Engineer: The target is a TPM domain-containing protein from Cytophagales.

Target sequence: MNNLKHILLLTLLLIAGYNAKSQHDNQQTNPDIPEIKSYVNDYADILTEKEEGQLTVLLRSLEDSIGSQLVILSIDSLSGHTIKEFSLQIASIAKIGRANYDDGILITFARYDRQVRIEVGYGLEQIIRDEIAKKIIDSTMIPEFRNGDFYAGLRKGSEEIIHLICSNPELVGKR

Starting binder: MKKRESISSVMWLDVEADSEEEAEEAAKEIAKEYLESLPPEEQDQEVEVTIQKYEDGIAYVIISFSDR

The two are predicted to dock like this:
């Protein structure tokens, strides 16, 4: 029981990075949204330059072959926002995917929150349903993240997503 | 009118516990405390706890959050 409380306390401290200061009178504060500049946006510094380059080549191969866009974003902390709210804001501002196909995918990794989310554009929902995205996270990505191999988790998760899209090209853009 | 529900958000934890049952209870409490720390409009989420592996007194836990 004492060990359980120690782990719970440490985990809770790592997860609860948000504070109420961000909710002052300015309800329309411009959130500190990191800029999406490439396929891989490693603001949490979890990838080496070589790993970032390899992952960029992989993600570009989807756009080159199918046209759909898969983007990875890593951040240190959600700062008290949900990863869903954060990911939706990023996807909206960065306009990931093609307008007429709605075929963007965003992987958001929050390092110190220990959270990950796959945001899937409407045009890919028939290919990457919620239960499939969850299985990719749970069975493929998180085991690697848990071991501290962030590159392996992101690469393997991305490979599964790309394989699904490339295996079902006729469904891209279908809602 | 929201046509598309969000993909599950996933949190992972390592929990020391004397059993899987104890680990599952602890993880549910962590999820509850996490949700209570969020703004009220974000607290109404469905929670699923999964024990991926239990060995050497450590449960490898996944907590999934999804919209209702």
């Amino acid at each position: 029981m004492n060990n359980l409380k120690h782990i719970l306390l440490l985990t809770l401290l790592l997860i609860a990075g948000y504070n109420a200061k961000s909710q002052h009178d300015n309800q329309q504060t411009n959130p500190d949204i990191p800029e999406i500049k490439s396929y891989v946006n490693d603001y949490a510094d979890i990838l080496t330059e070589k790993e970032e380059g390899q992952l960029t080549v992989l993600l570009r191969s989807l756009e080159d072959s199918i046209g759909s866009q898969l983007v990875i974003l890593s951040i240190d902390s959600l700062s008290g926002h949900t990863i869903k709210e954060f990911s939706l804001q990023i996807a909206s501002i960065a306009k990931i995917g093609r307008a007429n196909y709605d075929d963007g995918i965003l992987i958001t990794f929050a390092r110190y929150d220990r959270q990950v989310r796959i945001e899937v554009g409407y045009g890919l929902e028939q290919i990457i349903r919620d239960e499939i995205a969850k299985k990719i996270i749970d069975s493929t990505m998180i085991p690697e993240f848990r071991n501290g191999d962030f590159y392996a988790g992101l690469r393997k998760g991305s490979e599964e997503i790309i394989h699904l899209i490339c295996s079902n090209p006729e469904l891209v853009g279908k809602r | 009118m929201k046509k598309r529900e969000s993909i599950s958000s996933v949190m992972w934890l390592d929990v020391e516990a004397d059993s899987e049952e104890e680990a599952e209870e602890a993880a549910k409490e962590i999820a509850k405390e996490y949700l209570e720390s969020l703004p009220p409009e974000e607290q109404d989420q469905e929670v699923e706890v999964t024990i991926q592996k239990y060995e050497d007194g450590i449960a490898y836990v996944i907590i999934s959050f999804s919209d209702r």

Analyst: All structures and binding outcomes here are computed predictions, not measurements.

Engineer: The first trial is L13->I, on the binder's first strand, where the backbone hydrogen-bonds to target R146. What happens?

Analyst: Predicted binding is about the same, so the starting design remains the incumbent. The pose shifts, but the bond survives, plausibly because it needs no particular side chain.

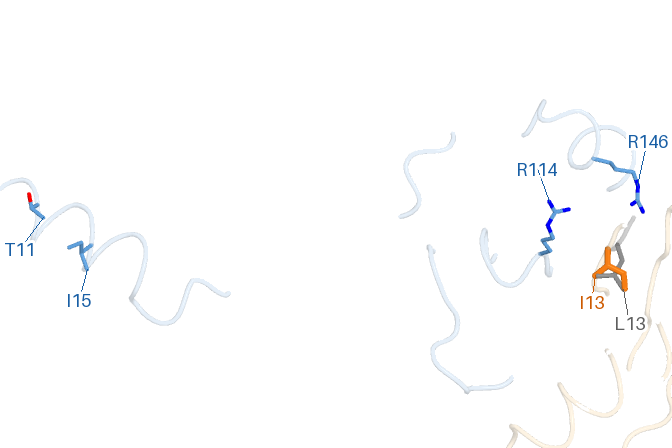
L13->I near target R114 and R146, with the old side chain gray, the new one orange and target residues blue. Dashes in these pictures mark polar contacts in a single prediction; the discussion ignores those that don't recur across predictions.

Engineer: What about E5->R, at a loop position that only grazes target D130?

Analyst: Predicted affinity holds level, and E5 stays. Arginine also just brushes D130, while binder S8 gains packing against target K134 and binder D67 loses its packing against target K84.

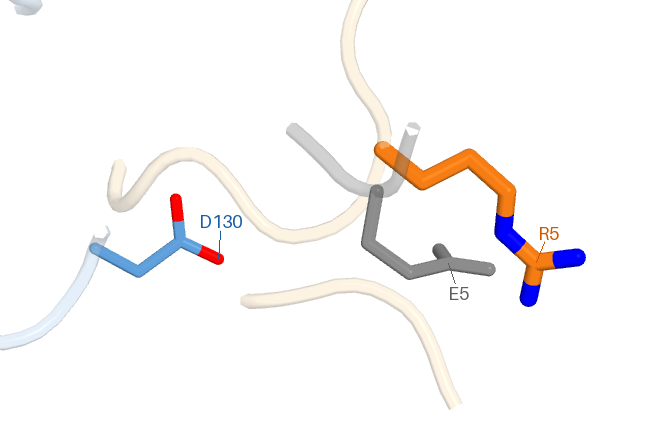
E5->R beside target D130.

Engineer: Next is W12->D + D14->F + Y60->D. What do the originals touch?

Analyst: Binder W12 nestles among target F109, R114, Q115, V116, I142, F145 and R146. Binder D14 forms a salt bridge with that R146, and binder Y60 rests against it. The variant is predicted to bind far more weakly and is dropped. No reliable pose emerges. Putting a charge in a largely hydrophobic site is a likely cause, though no substitution is isolated.

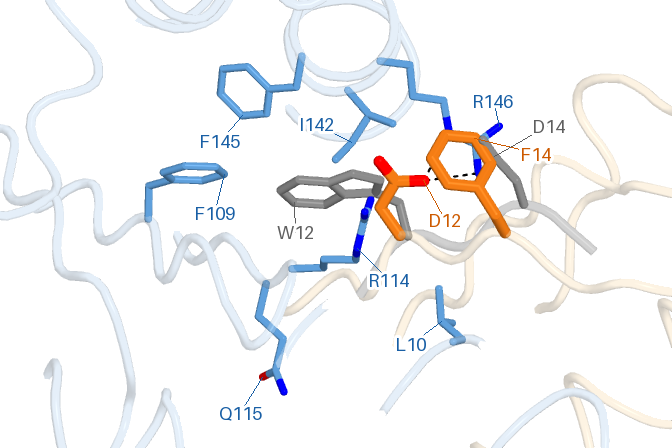
W12->D and D14->F with target F109, R114, I142, F145 and R146.

Engineer: And V61->E, on the third strand, whose backbone bonds to target R146?

Analyst: It is predicted to bind about as tightly, so valine stays. Glutamate keeps the backbone bond without adding a salt bridge.

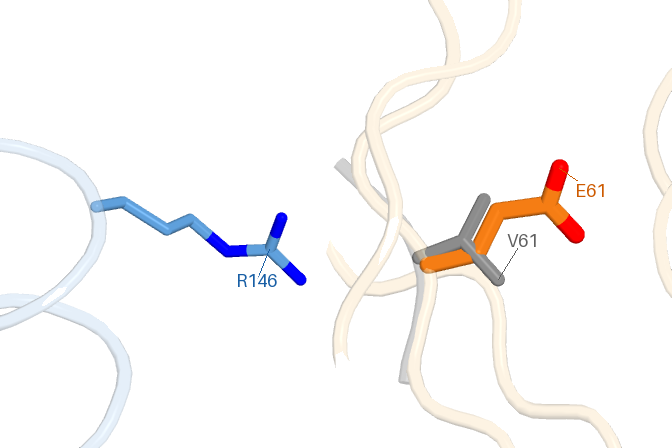
V61->E beside target R146.

Engineer: How does E22->D + E48->V + Q52->V fare?

Analyst: In the binder, helical E22 has no steady contact, E48 skims target K134, and Q52 hydrogen-bonds to target R146 and the D138 backbone. This combination is predicted to bind more weakly and is discarded. Its placement is uncertain. Valine cannot make glutamine's side-chain bonds, which may contribute.

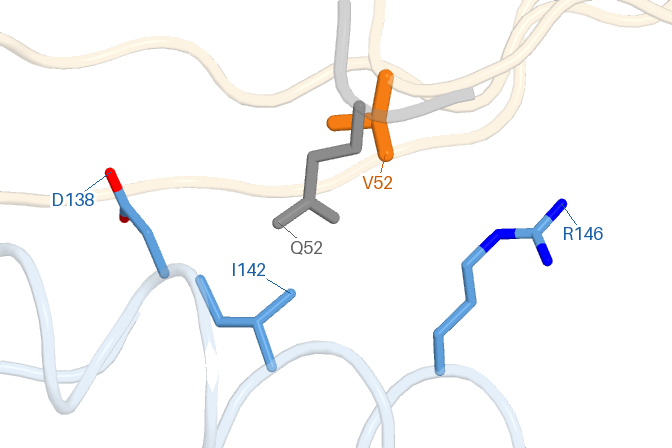
Q52->V near target D138, I142 and R146.

Engineer: What of R4->L + D14->A? Binder R4 lies against target Y122 and pairs with target E125, while D14 pairs with target R146.

Analyst: The incumbent stands, as this variant is predicted to bind more weakly. It finds no dependable pose. Neither new residue can form a salt bridge, and either loss could matter.

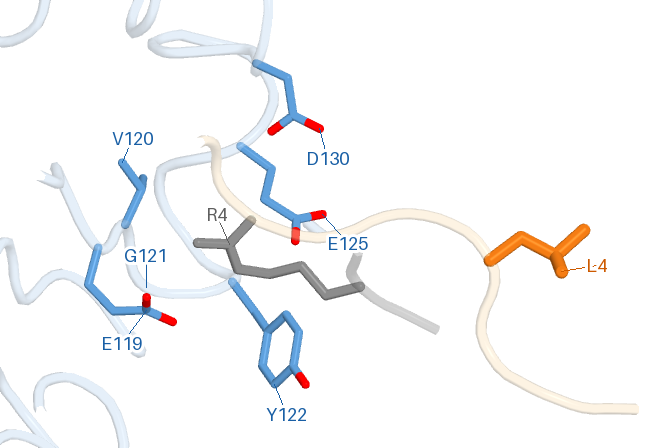
R4->L laid onto the earlier design's pose, near target Y122 and E125.

Engineer: And R4->M + Y60->R, replacing that same arginine and the tyrosine against target R146?

Analyst: This pair is also predicted to bind more weakly and is set aside. The geometry is unresolved, but R60 might repel target R146, and methionine cannot supply the charge that paired with target E125.

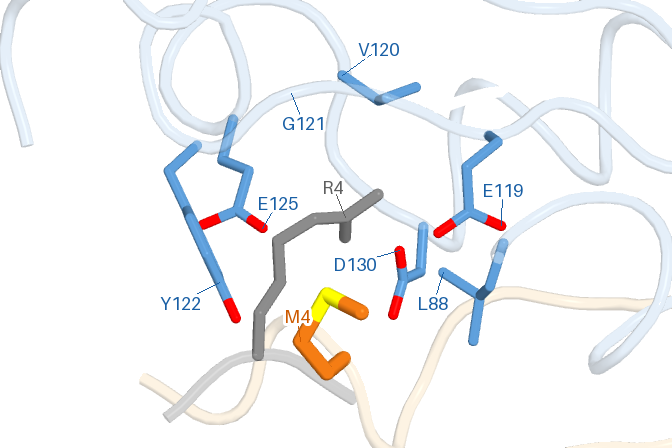
R4->M near target Y122 and E125.

Engineer: Does V61->F matter, where the backbone meets target R146?

Analyst: Predicted binding hardly moves, so it is not kept. That bond persists, although binder L13 loses its own to R146. The side chain at 61 seems to count for little.

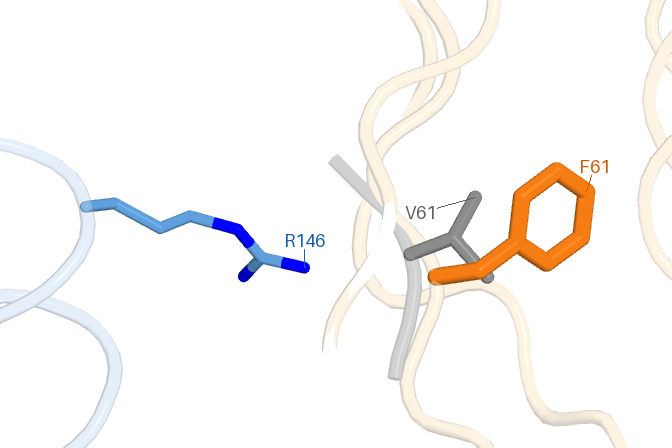
V61->F beside target R146.

Engineer: Next is I7->N + L13->I. Binder I7, in a loop, contacts target I118, V120, D130 and A133, with a backbone bond to target R117. L13 bonds to target R146.

Analyst: The pair is predicted to bind more tightly and becomes the incumbent. N7 makes a backbone hydrogen bond to target D130, and I13 retains its bond. Since L13->I alone is neutral, N7 is the likelier contributor, perhaps because a polar residue suits the surroundings of D130.

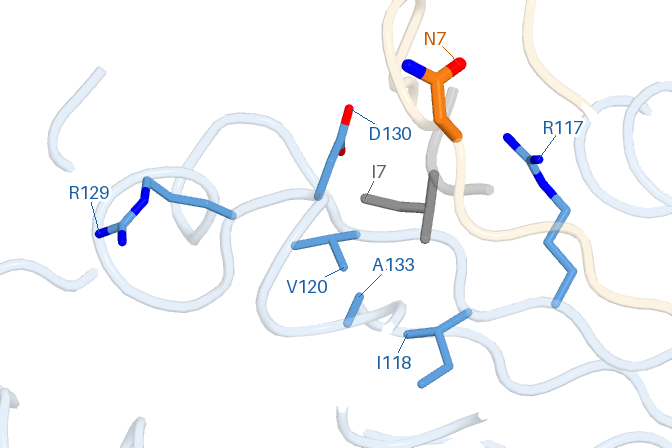
I7->N among target R117, I118, V120, D130 and A133.

Engineer: What about K2->W + E5->Y + W12->L?

Analyst: Binder K2 has no lasting contact, E5 grazes target D130, and W12 fills the site around target F109, I142 and F145. The result is predicted to bind far more weakly and is rejected. No convincing pose forms. Leucine may be too small to replace the tryptophan ring, though the other substitutions could share the blame.

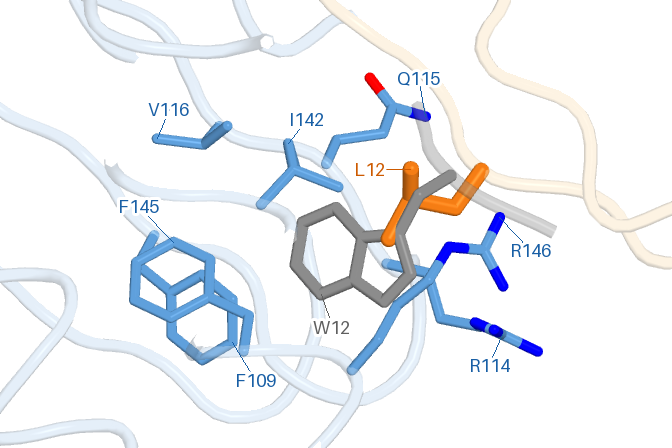
W12->L among target F109, V116, I142 and F145.

Engineer: E42->K reverses a loop charge that sits against target T82 and near target E85. What follows?

Analyst: There is no appreciable change in predicted binding, and E42 stays. Lysine keeps the T82 contact and removes the like-charge pairing, suggesting that this repulsion costs little.

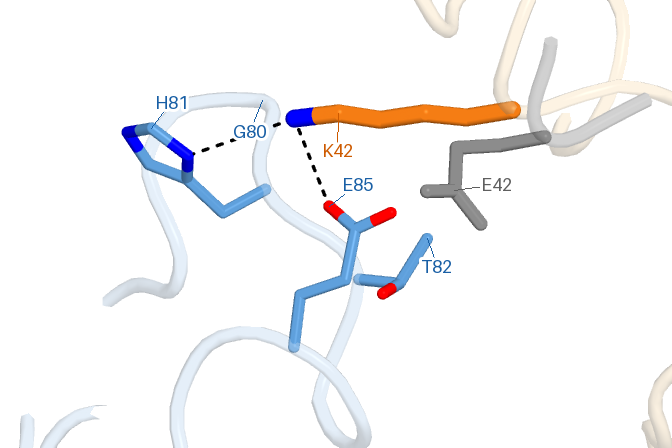
E42->K near target T82 and E85.

Engineer: And S6->A + E42->L + V61->I? S6 and V61 make backbone bonds to target R117 and R146 respectively, and E42 touches target T82.

Analyst: Predicted affinity is similar, leaving the incumbent in place. A6 loses the R117 bond and only skims target D130, while L42 and I61 preserve the T82 and R146 contacts. These positions appear tolerant.

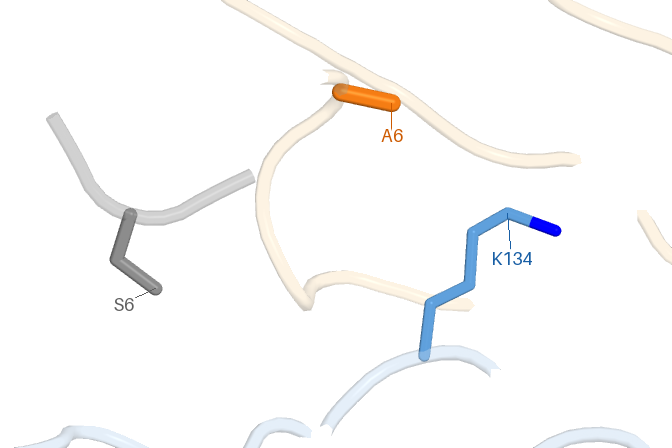
S6->A with target K134, the old binder laid onto the new pose.

Engineer: How about I13->W + D67->K? I13 has its backbone bond to target R146, and D67 a salt bridge to target K84.

Analyst: This design is predicted to bind far more weakly and is not kept. W13 holds the bond and leans on target R114, but K67 has no stable contact. Placing a like charge near K84 may be responsible, although the bulky tryptophan cannot be cleared.

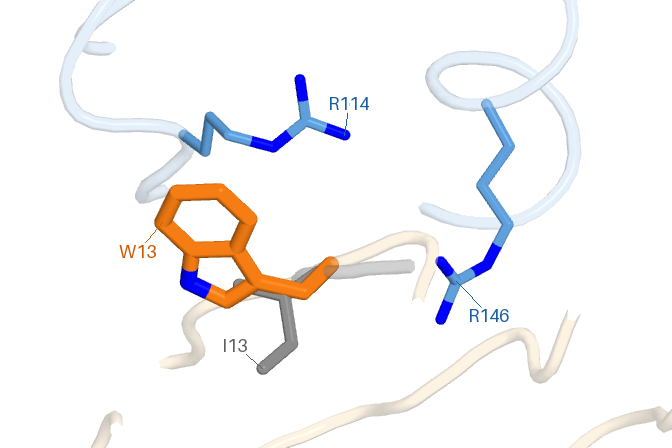
I13->W beside target R114 and R146.

Engineer: D14->E lengthens the first-strand acid paired with target R146. What does that do?

Analyst: It gives a new incumbent, predicted to bind more tightly. E14 forms salt bridges with both target R114 and R146, probably because the extra methylene brings both within reach.

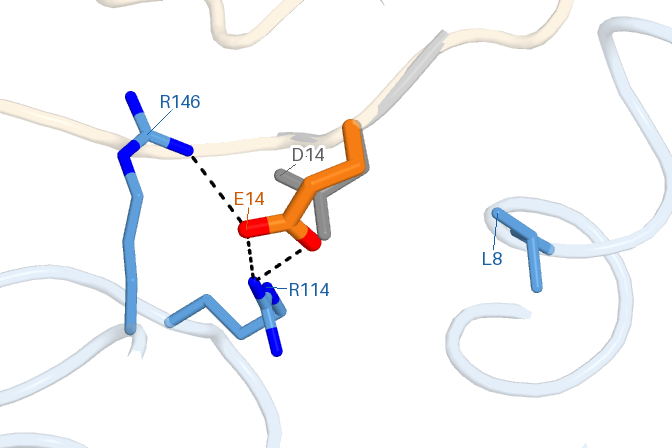
D14->E with target R114 and R146, the old binder laid onto the new pose.

Engineer: And Q52->E, on the second strand, where glutamine bonds to target R146 and the D138 backbone?

Analyst: The two are predicted to bind about equally, so Q52 stays. The pose shifts, and glutamate forms a salt bridge with R146 but loses the D138 bond, possibly an even trade.

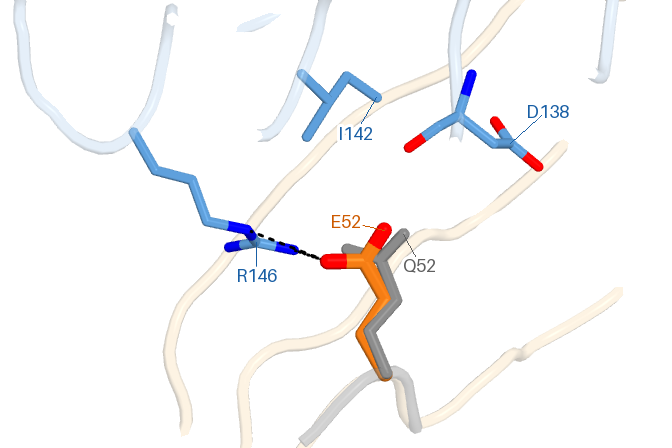
Q52->E near target D138, I142 and R146.

Engineer: What of R4->N + S6->G? In the incumbent, R4 rests on target E125, and S6 lightly touches target I118 and D130.

Analyst: Predicted binding is essentially unchanged, and neither is adopted. N4 has no steady partner, and G6 brushes D130. Arginine at 4 thus looks dispensable, at least in this design.

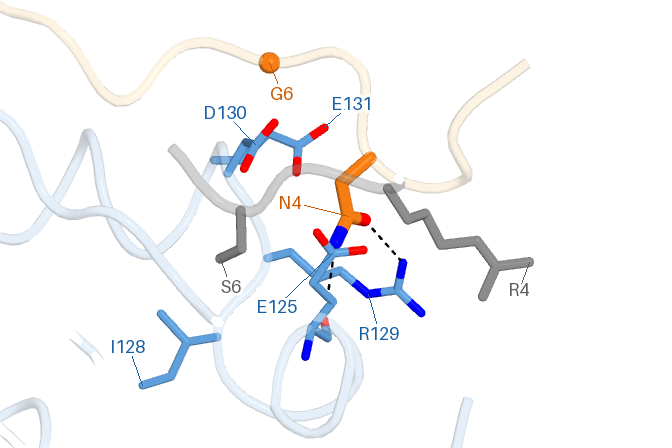
R4->N and S6->G near target E125 and D130, the old binder laid onto the new pose.

Engineer: Next is E5->K + S6->G + E46->L. Binder E5 now forms salt bridges with target K84 and R117, S6 has those light contacts, and E46 has no steady one.

Analyst: The trio is predicted to bind more tightly and takes over as incumbent. K5 and G6 merely graze target D130, and L46 has no lasting partner. The contacts do not explain the gain.

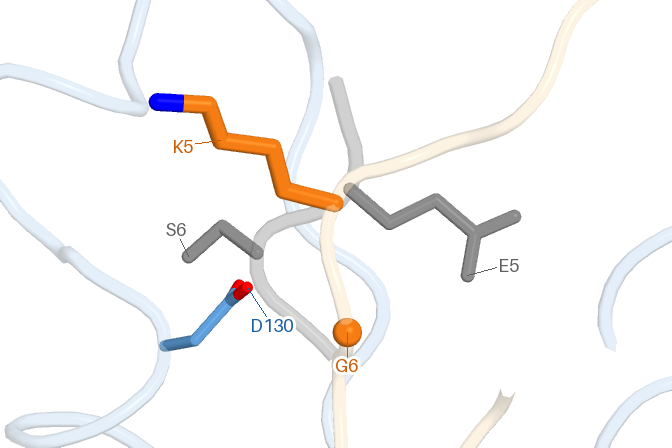
E5->K and S6->G near target D130, the old binder laid onto the new pose.

Engineer: And S9->W, replacing a first-strand serine that hydrogen-bonds to target R117?

Analyst: With tryptophan, the binder is predicted to bind more weakly, so serine stays. W9 lies against target I83, K84, Q115 and R117 and bonds to Q115, but the serine's bond is gone. The added bulk may fit this mostly polar patch poorly.

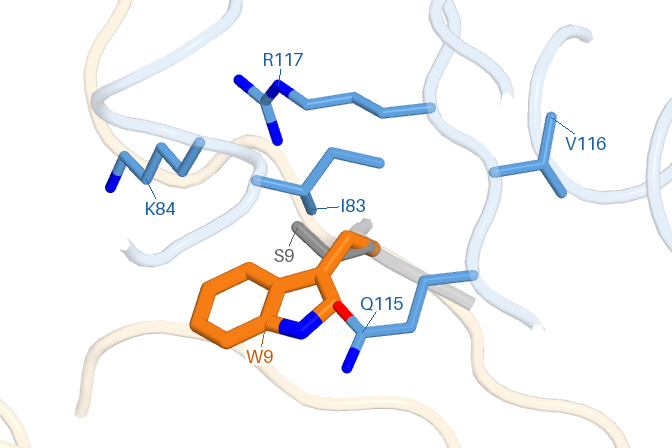
S9->W among target I83, K84, Q115 and R117.

Engineer: Which design comes out best?

Analyst: The one carrying E5->K + S6->G + I7->N + L13->I + D14->E + E46->L, which is predicted to bind far more tightly than the start, with a confidently modelled interface.

Final binder: MKKRKGNSSVMWIEVEADSEEEAEEAAKEIAKEYLESLPPEEQDQLVEVTIQKYEDGIAYVIISFSDR

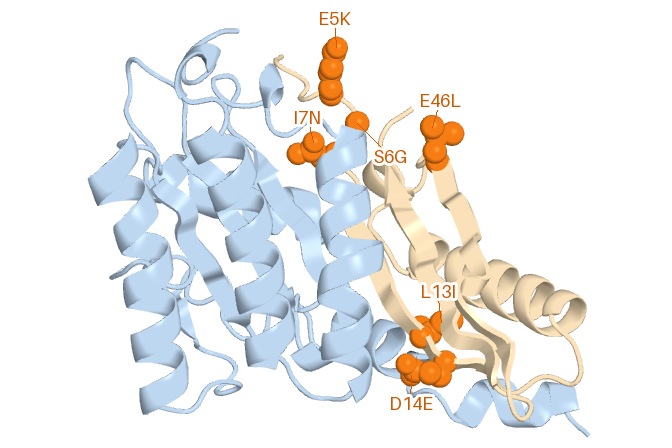
The final complex, with the target pale blue, the binder pale orange and side chains that differ from the start as orange spheres.

Engineer: What does this target want from a binder?

Analyst: The predictions favor a strand whose V10 and W12 pair with the backbone of target V116 and R114. Binder V10 covers target I137 and I142, while the large aromatic W12 fills the site by target F109 and F145. Glutamate at 14 reaches target R114 and R146, and binder Q52 and Y60 also engage R146. Small polar residues suit binder positions 7 and 9, and an acid at 67 complements target K84.

Binder positions 42 and 61 tolerate varied side chains. The predictions argue against tryptophan at 9 and, on the evidence of combined substitutions only, against shrinking W12, removing the acid at 14, or placing positive charges at 60 or 67.